Antibody Fv designs against a copper tolerance protein

The target is a copper tolerance protein from Castellaniella, possibly a single domain of it: MPAHAPAHTPAHAQEHAQPERVIEIAMDDAMRFHPDRIPVRPGETVRLRLHNAGRLSHEFVLGKLDEILAHAQEMRAHPGMPAHHEANALTLEPGRSGELVWTFGQPGTLDFACTIPGHYEAGMRGQFLIE

The starting Fv, with heavy (HC) and light (LC) chains each numbered sequentially: VH: EVQLQESGPSLVKPSQTLSLTCSVTGDSMSIFLLSWIRKFPGNKLEYMGYITTDGRKQYHPSLKSRISITRDTSKNQYYLQLNSVTTEDTATYYCASLGLDVWGAGTTVTVSS VL: DIVLTQSPATLSVTPGDSVSLSCRASQSVYFFLHWYQQKSHESPRLLIKYADILESGIPSRFSGSGSGTDFTLSINSVETEDFGMYFCQQSLPLPFTFGGGTKLEIK

Predicted starting complex, target first:
């Protein structure tokens, strides 16, 4: 585990974590997440259930802003690669659902966004409020 | 395919309000966000702001006190108002779609006494 | 505001020459950098989006490269219809900003 994992859980640490709470997040073609501000508690492990209610592909990437933008830049550098799913990211085609399990760290905020071209610029982002 | 066309006055006096319309024709349902951009004499472009189809707005901070961007979904029209204009607001005004890949033809507005 | 500095301000070439236009950002915009062409009496036309993606319908002699703060638009074998103004634009933070432009003109 990194010296501190304030905003995300390393995959190895999740072996025994059980999600206590399910949080449903919808994505739509108005370039919004619903909800887009989500209170959580430090140390809480949740199951994030994402649903793409739109007719466009959408992405859920969670992290600090710099990490989210680095993810977007990395994906552009490899345009022929298949759709990625990572511990902190999920790409959903229209009408599809998917899940991420996440343990929140220290109090503060953790961002999430869609980094598909045009969507981030239109404000497709939100925050977890860890307190 | 979608087309955008700006319309409005070509001459406005200082201190008045500039009002422009962007009309959307064709596949109007493909517009998720509509932007306003202007080009000053001397070929400088300025992004003025946008409105989404669900009514969210973002304005250039330098214009925030005097700009208003609105829409009428029943008419497929988007509007720009710029209050208290000066000669510095003389420019060609454009509307454009998300990603700035579809532009209107532009409308030139001169602010002069 | 992020300042985009384009150079050179004017580039005079003969048709058939290959050229590169520069855009430098005052801080990183990652890949959120786009290139437009504008000819007299026309609206801007998107050429390259997100640093290096060619817009549909744009000739393959146009290409883009770069990331972060330094970006290049390349035109391989300039054609007579390519003369005009070229602008870069960033779309990372608001306000979105444009560069001052490069005029591509016939020698």
């Amino acid at each position: 585990m990194p010296a501190h994992a304030p905003a995300h859980t390393p995959a190895h640490a999740q072996e025994h974590a059980q999600p206590e709470r399910v949080i449903e997040i919808a994505m739509d073609d108005a370039m919004r997440f619903h909800p887009d501000r989500i209170p959580v508690r430090p140390g809480e492990t949740v199951r994030l259930r994402l649903h793409n209610a739109g007719r466009l592909s959408h992405e859920f990437v969670l992290g600090k802003l710099d990490e989210i933008l680095a993810h977007a830049q990395e994906m552009r550098a490899h345009p022929g690669m298949p759709a990625h799913h990572e511990a902190n990211a999920l790409t959903l085609e229209p009408g599809r659902s998917g899940e991420l399990v996440w343990t929140f760290g220290q109090p503060g905020t953790l961002d999430f966004a869609c980094t598909i071209p045009g969507h981030y610029e239109a404000g497709m982002r939100g925050q977890f409020l860890i307190e | 395919e979608v087309q955008l066309q700006e319309s409005g006055p070509s001459l406005v006096k200082p201190s008045q309000t500039l009002s422009l319309t962007c009309s959307v024709t064709g596949d109007s349902m493909s517009i998720f966000l509509l932007s306003w951009i202007r080009k000053f004499p001397g070929n400088k472009l300025e992004y003025m702001g946008y409105i989404t189809t669900d009514g969210r707005k973002q304005y250039h901070p330098s214009l925030k006190s005097r700009i208003s961007i609105t829409r009428d979904t029943s008419k497929n029209q988007y509007y720009l108002q710029l209050n208290s204009v000066t000669t510095e607001d003389t420019a060609t005004y454009y509307c454009a779609s998300l990603g700035l890949d579809v532009w209107g033809a532009g409308t030139t507005v001169t602010v002069s006494s | 505001d992020i300042v985009l500095t384009q150079s050179p301000a004017t580039l005079s070439v003969t048709p058939g020459d290959s050229v590169s236009l520069s855009c430098r950002a005052s801080q990183s915009v990652y890949f959120f950098l786009h290139w437009y062409q504008q000819k007299s009496h026309e609206s801007p036309r998107l050429l390259i989006k997100y640093a290096d993606i060619l817009e549909s319908g744009i000739p393959s002699r146009f290409s883009g490269s770069g990331s972060g703060t330094d970006f290049t638009l390349s035109i391989n074998s300039v054609e007579t219809e390519d003369f005009g103004m070229y602008f870069c634009q960033q779309s990372l933070p608001l306000p979105f900003t444009f560069g001052g432009g490069t005029k591509l003109e016939i020698k």

All structures and effects described here are computed, and none has been confirmed by experiment.

The first design combines HC p.Asp54Ser, HC p.Gly99Asp and LC p.Leu92Phe, and is predicted to bind more tightly than the starting Fv. In CDR-H2, HC Ser54 gives up the aspartate's salt bridge to target Arg32, but lies against target Asp29 and Ala30 and hydrogen bonds to the Ala30 backbone. In CDR-L3, LC Phe92 keeps target Tyr120 and trades Leu69 for Arg125. HC Asp99 makes no stable contact. Either new fit could explain the gain, and this design becomes the template.

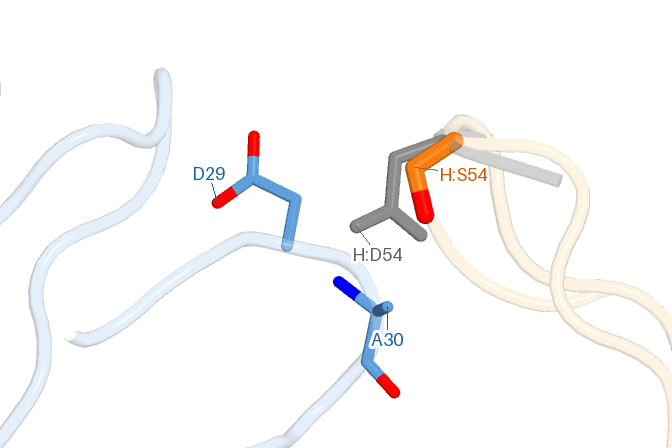
HC p.Asp54Ser by target Asp29 and Ala30, with the old binder overlaid on the new pose; old side chains are gray, new ones orange and target residues blue. Throughout, dashed lines are the polar contacts of just the one model drawn; only those that persist from model to model count as bonds in the text.

Adding HC p.Asp101Leu and LC p.Asp52Asn gives what is expected to be a stronger binder. Neither position holds a steady contact in the template or the new model. Nearby, LC Ile53 picks up target Ala77, while a few HC contacts disappear. Both mutations remove a negative charge, but the contacts do not explain the improvement. Both are carried forward.

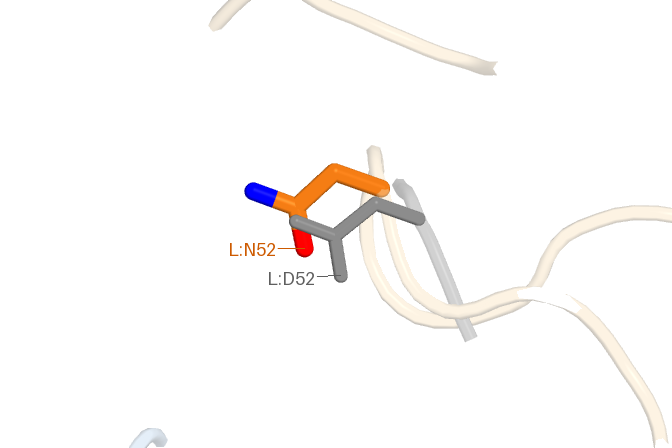
LC p.Asp52Asn, with no target residue close enough to draw.

With LC p.Tyr30Ile, p.Phe31Leu and p.Leu94Met, the Fv is predicted to bind far more weakly. In CDR-L1, Ile30 still meets target Leu69, but Leu31 reaches only Gln73, where the phenylalanine spanned the helical residues Leu69, Ala72, Gln73 and Arg76. LC Met94 loses target Ala122. New CDR-L2 contacts with target Gln73 apparently cannot make up for the lost coverage, and the template stays.

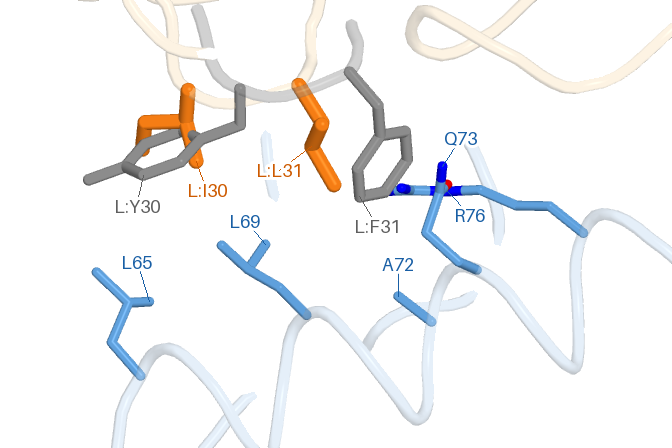
LC p.Phe31Leu and p.Tyr30Ile with target Leu65, Leu69, Ala72, Gln73 and Arg76.

The design carrying HC p.Ser54Arg and p.Asp99Ser is expected to be a weaker binder than the template. HC Arg54 rests on target Ala30, which the serine now only grazes, and HC Ser99 gains target Gly118. These added contacts do not account for the decline, although an arginine near target Arg32 may be electrostatically unfavorable.

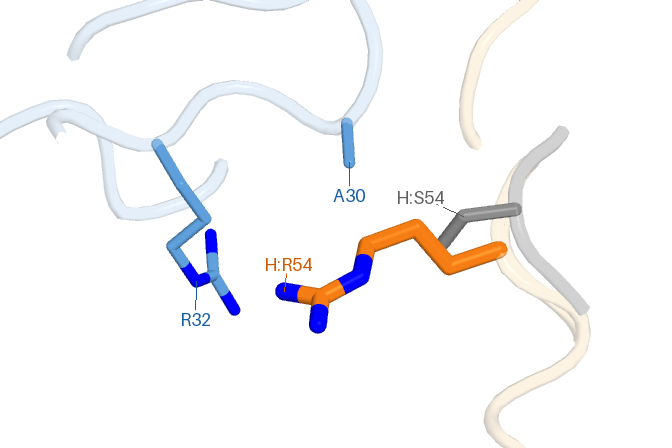
HC p.Ser54Arg with target Ala30 and Arg32.

LC p.Ser91His with p.Phe96Lys is predicted to bind much more weakly. Both original CDR-L3 residues lightly touch target Glu121. LC His91 makes fuller contact with it, but Lys96 forms no salt bridge or other stable contact. Position 96 typically also helps pair the two variable domains, so a charge there may disturb the Fv itself.

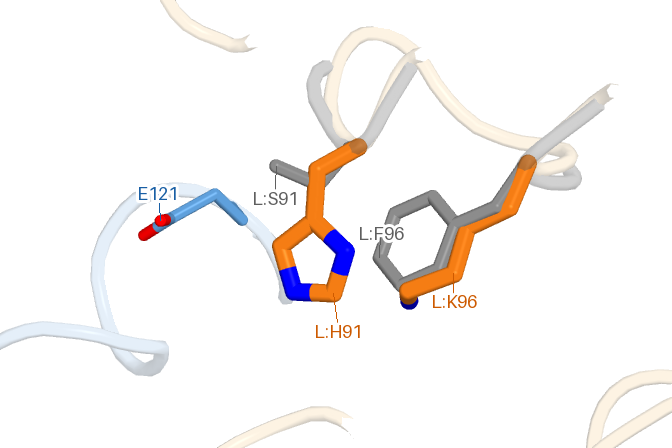
LC p.Ser91His and p.Phe96Lys with target Glu121.

Next come HC p.Ser54Thr, LC p.Phe32Leu and LC p.Leu94Glu, together expected to make a much weaker binder. HC Thr54 contacts target Asp29 and Ala30. LC Phe32 bridged target Leu69, Tyr120 and Glu121, whereas leucine retains only Glu121. LC Glu94 loosens the contact with target Ala122 and brings an acid toward Glu121. Lost hydrophobic packing and charge repulsion are both plausible causes.

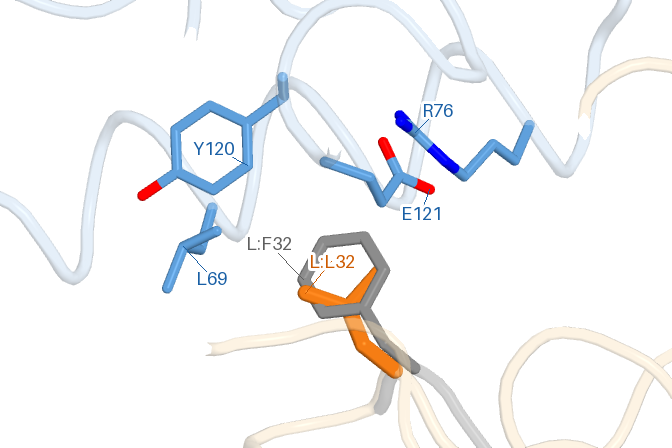
LC p.Phe32Leu with target Leu69, Arg76, Tyr120 and Glu121.

Pairing LC p.Phe31Ile with p.Tyr50Asp yields a design predicted to bind far more weakly. In the template, both rings lie against target Arg76, and LC Phe31 also covers Leu69, Ala72 and Gln73. The variant has no reliable modelled pose, so its contacts are unknown, but removing two aromatics from one patch probably costs too much surface.

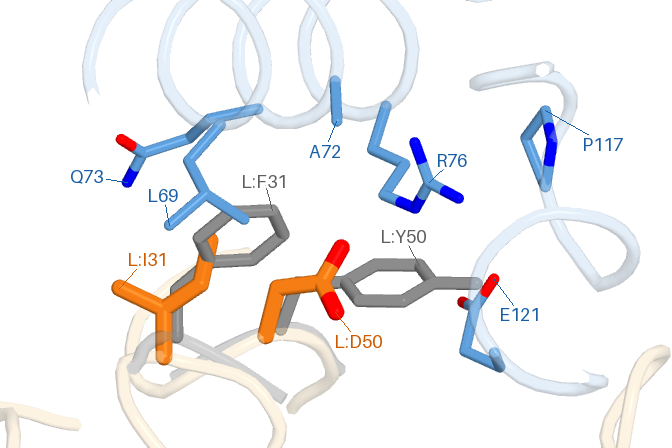
LC p.Phe31Ile and p.Tyr50Asp overlaid on the template's pose, with target Leu69, Ala72, Gln73, Arg76, Pro117 and Glu121.

With HC p.Thr53Pro and p.Gln58Glu, the design is expected to be a stronger binder. The threonine only brushed target Asp29, while HC Pro53 sits against Asp29, Met31 and Leu56. Its compact, nonpolar ring suits the two hydrophobic residues and may stiffen CDR-H2. Position 58 makes no steady contact before or after. HC Leu33 gains target Met31 and Gly118, though LC Phe31 loses Ala72 and Arg76. This is the new template.

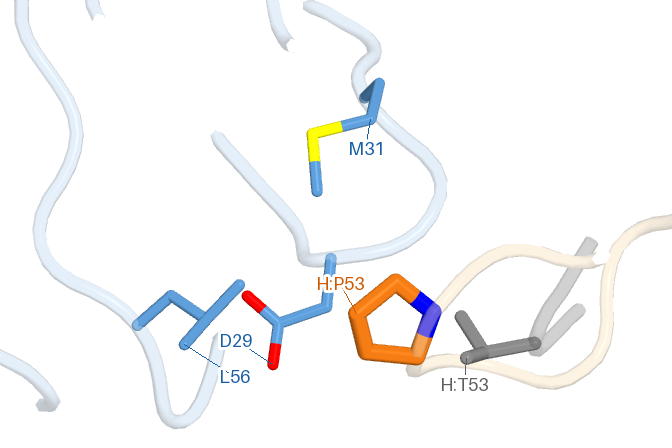
HC p.Thr53Pro with target Asp29, Met31 and Leu56.

HC p.Ile31Trp plus LC p.Tyr50Asp is predicted to bind more weakly. HC Trp31 loses the isoleucine's marginal contact with target Arg55 and Leu56. LC Tyr50, in CDR-L2, packed against target Arg76 and Pro117 and hydrogen bonded to Glu121 and, through its backbone, Gln73. Aspartate substitutes a salt bridge to Arg76 but sits close to the like-charged Glu121, which seems a poor exchange. HC Pro53 also slips off target Met31 and Leu56.

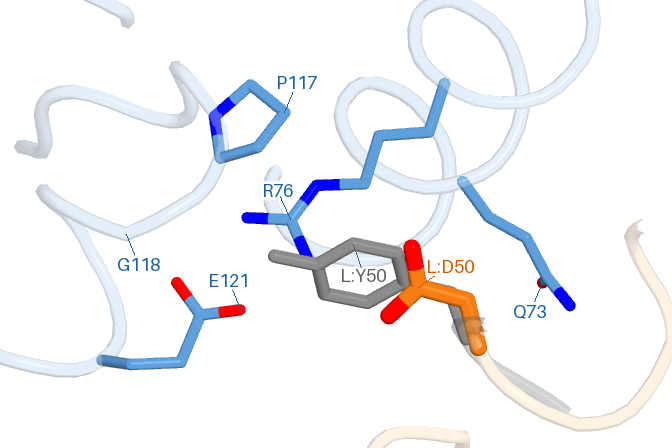
LC p.Tyr50Asp with target Gln73, Arg76, Pro117, Gly118 and Glu121.

A design with HC p.Pro53Trp, LC p.Phe31Met and LC p.Tyr50Gly is expected to be a far weaker binder. It cannot be placed on the target with confidence. Tryptophan may be too bulky for the proline's spot by target Met31 and Leu56, while the LC loses both the ring on target Gln73 and the tyrosine linking Arg76 to Glu121.

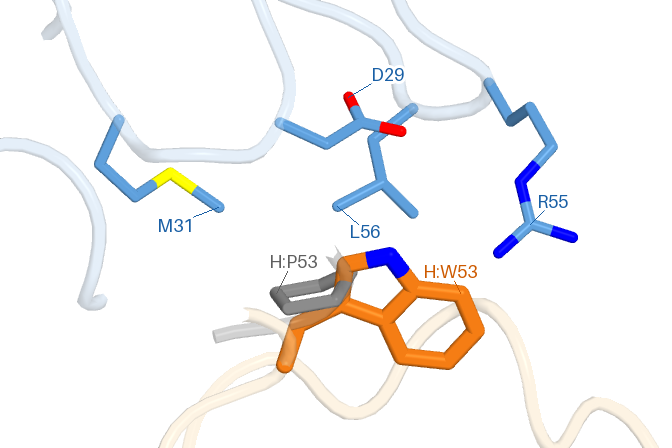
HC p.Pro53Trp with target Asp29, Met31, Arg55 and Leu56.

The combination of HC p.Leu33Arg, LC p.Tyr50Phe and LC p.Asn52Glu is predicted to bind much more weakly. Its pose is also uncertain. Arginine puts a charge where HC Leu33 met the nonpolar target residues Met31, Gly118 and Ala122. LC Phe50 lacks the hydroxyl that can bond to target Glu121, and LC Glu52 replaces an asparagine that now hydrogen bonds to target Gln73. Their effects cannot be separated.

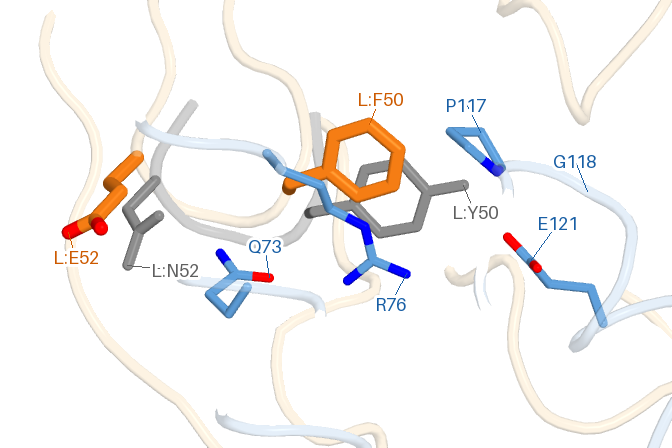
LC p.Tyr50Phe and p.Asn52Glu overlaid on the template's pose, with target Gln73, Arg76, Pro117, Gly118 and Glu121.

HC p.Leu33His, HC p.Thr52Phe and LC p.Tyr50Glu give a design expected to be a far weaker binder, with no dependable pose. Histidine makes HC position 33 more polar. Phenylalanine may crowd target Ala30, where HC Thr52 packed while hydrogen bonding to the Asp29 backbone. LC Glu50 could repel target Glu121, the tyrosine's former partner.

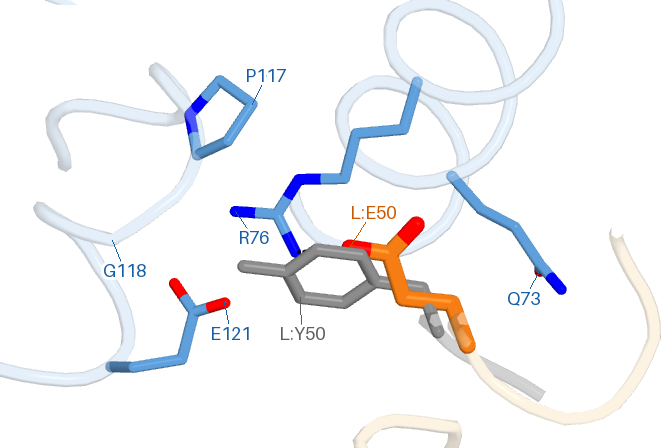
LC p.Tyr50Glu with target Gln73, Arg76, Pro117, Gly118 and Glu121.

Introducing HC p.Tyr50Trp, p.Leu98Arg and p.Asp99Asn leaves the Fv predicted to bind far more weakly. HC Trp50 still touches target Ala122 but loses the tyrosine's hydrogen bond to its backbone. In CDR-H3, Arg98 loses a light contact with target Gly118, while Asn99 packs there and hydrogen bonds to Glu121. HC Leu33 and Pro53 both leave target Met31, suggesting that the larger side chains displace the HC.

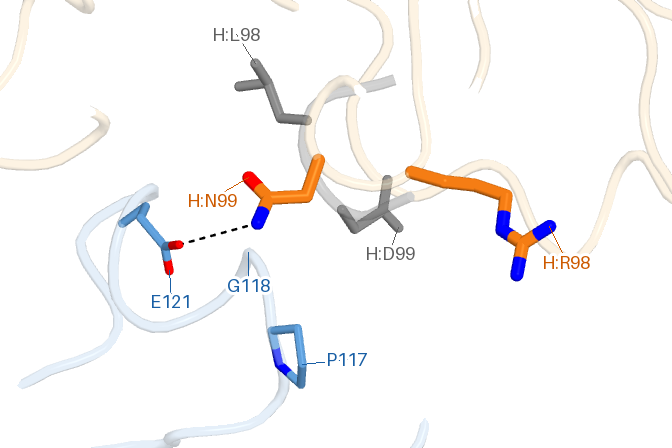
HC p.Asp99Asn and p.Leu98Arg with target Pro117, Gly118 and Glu121.

The design with HC p.Phe32Gly, HC p.Thr52Val and LC p.Ser91Met is predicted to bind more tightly. HC Phe32 had no steady contact left in the template, and glycine just reaches target Met31 and Leu56. HC Val52 keeps target Ala30 but gives up the hydrogen bond to the Asp29 backbone. LC Met91 packs against target Glu121, which serine hardly reached, and LC Phe96 closes in too. Better enclosure of that glutamate may contribute, and all three mutations enter the template.

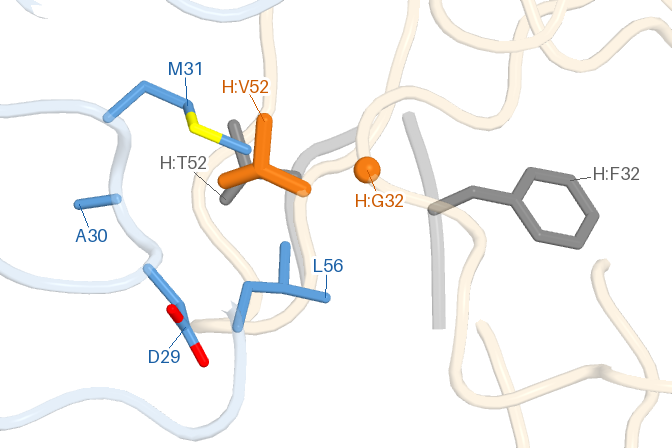
HC p.Thr52Val and p.Phe32Gly with target Asp29, Ala30, Met31 and Leu56.

HC p.Gly32Tyr with p.Arg56Ser is expected to be a much weaker binder. HC Tyr32 gains packing on target Leu56. HC Arg56, despite lying near target Arg32, hydrogen bonded to the backbones of both Ala30 and Ala122, and serine only touches Ala30. Neighboring CDR-H2 contacts with target Asp29 and Ala30 also go, so the long arginine may anchor this loop.

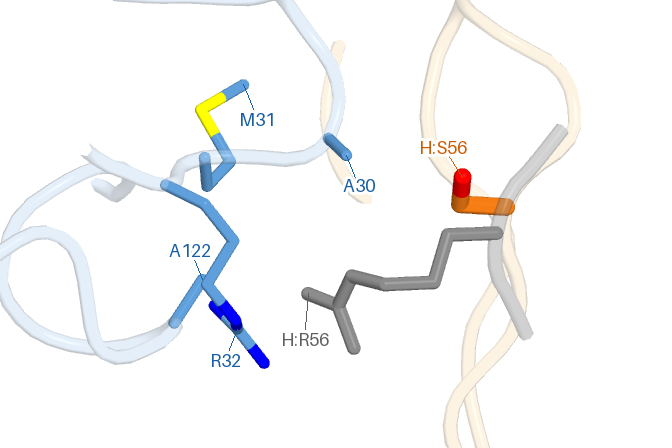
HC p.Arg56Ser with target Ala30, Met31, Arg32 and Ala122.

With HC p.Pro53Ile and p.Ser54Asp, the Fv is predicted to bind far more weakly. HC Ile53 keeps target Asp29 and Leu56 and adds Arg55, but lacks proline's rigidity. HC Asp54 loses the serine's backbone-to-backbone hydrogen bond with target Asp29 and lies near target Asp28. Repulsion from this acidic loop is a likely factor, and the template stays.

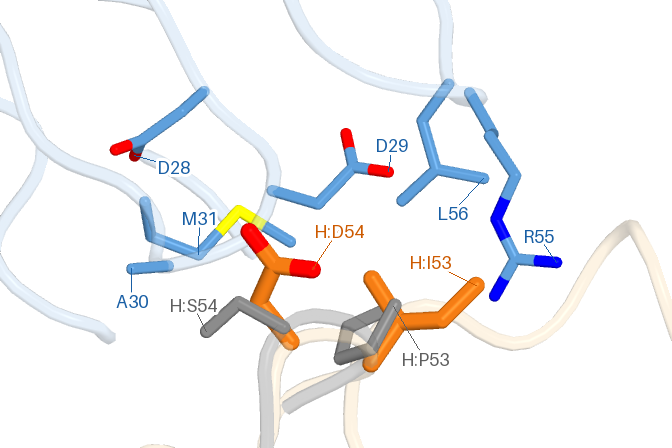
HC p.Pro53Ile and p.Ser54Asp with target Asp28, Asp29, Ala30, Met31, Arg55 and Leu56.

The best design overall carries HC p.Phe32Gly, p.Thr52Val, p.Thr53Pro, p.Asp54Ser, p.Gln58Glu, p.Gly99Asp and p.Asp101Leu, with LC p.Asp52Asn, p.Ser91Met and p.Leu92Phe. It has a confidently modelled interface and is expected to be a much stronger binder than the starting Fv.

Its sequence: VH: EVQLQESGPSLVKPSQTLSLTCSVTGDSMSIGLLSWIRKFPGNKLEYMGYIVPSGRKEYHPSLKSRISITRDTSKNQYYLQLNSVTTEDTATYYCASLDLLVWGAGTTVTVSS VL: DIVLTQSPATLSVTPGDSVSLSCRASQSVYFFLHWYQQKSHESPRLLIKYANILESGIPSRFSGSGSGTDFTLSINSVETEDFGMYFCQQMFPLPFTFGGGTKLEIK

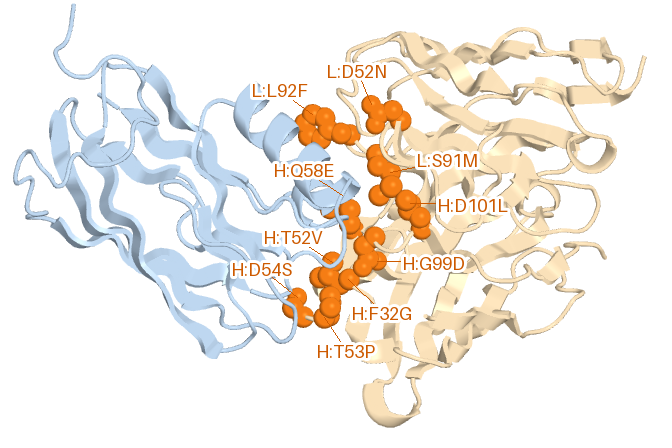
The whole final complex, with the target pale blue, the binder pale orange and side chains that differ from the start as orange spheres.

Since mutations were always made in groups, preferences at single positions are inferences. Against the target's Asp29–Ala30 loop and Leu56, the predictions favor a compact CDR-H2 with HC Val52, Pro53 and Ser54. They also favor HC Arg56 reaching the backbones of target Ala30 and Ala122, and HC Leu33 and Tyr50 packing on Ala122.

Across the target's helical surface from Leu65 to Arg76, they favor aromatics at LC 30, 31 and 32. LC position 50 appears to need tyrosine, which can both pack on target Arg76 and hydrogen bond to Glu121, and every design replacing it is predicted to bind more weakly. Around target Tyr120, Glu121 and Arg125, the preference is for hydrophobic LC Met91, Phe92 and Phe96.

The predictions argue against shrinking the LC aromatics, putting large rings at HC 52 or 53, placing polar or charged residues at HC 33 or LC 96, and bringing acids near target Asp28 or Glu121, even when a salt bridge is available in return.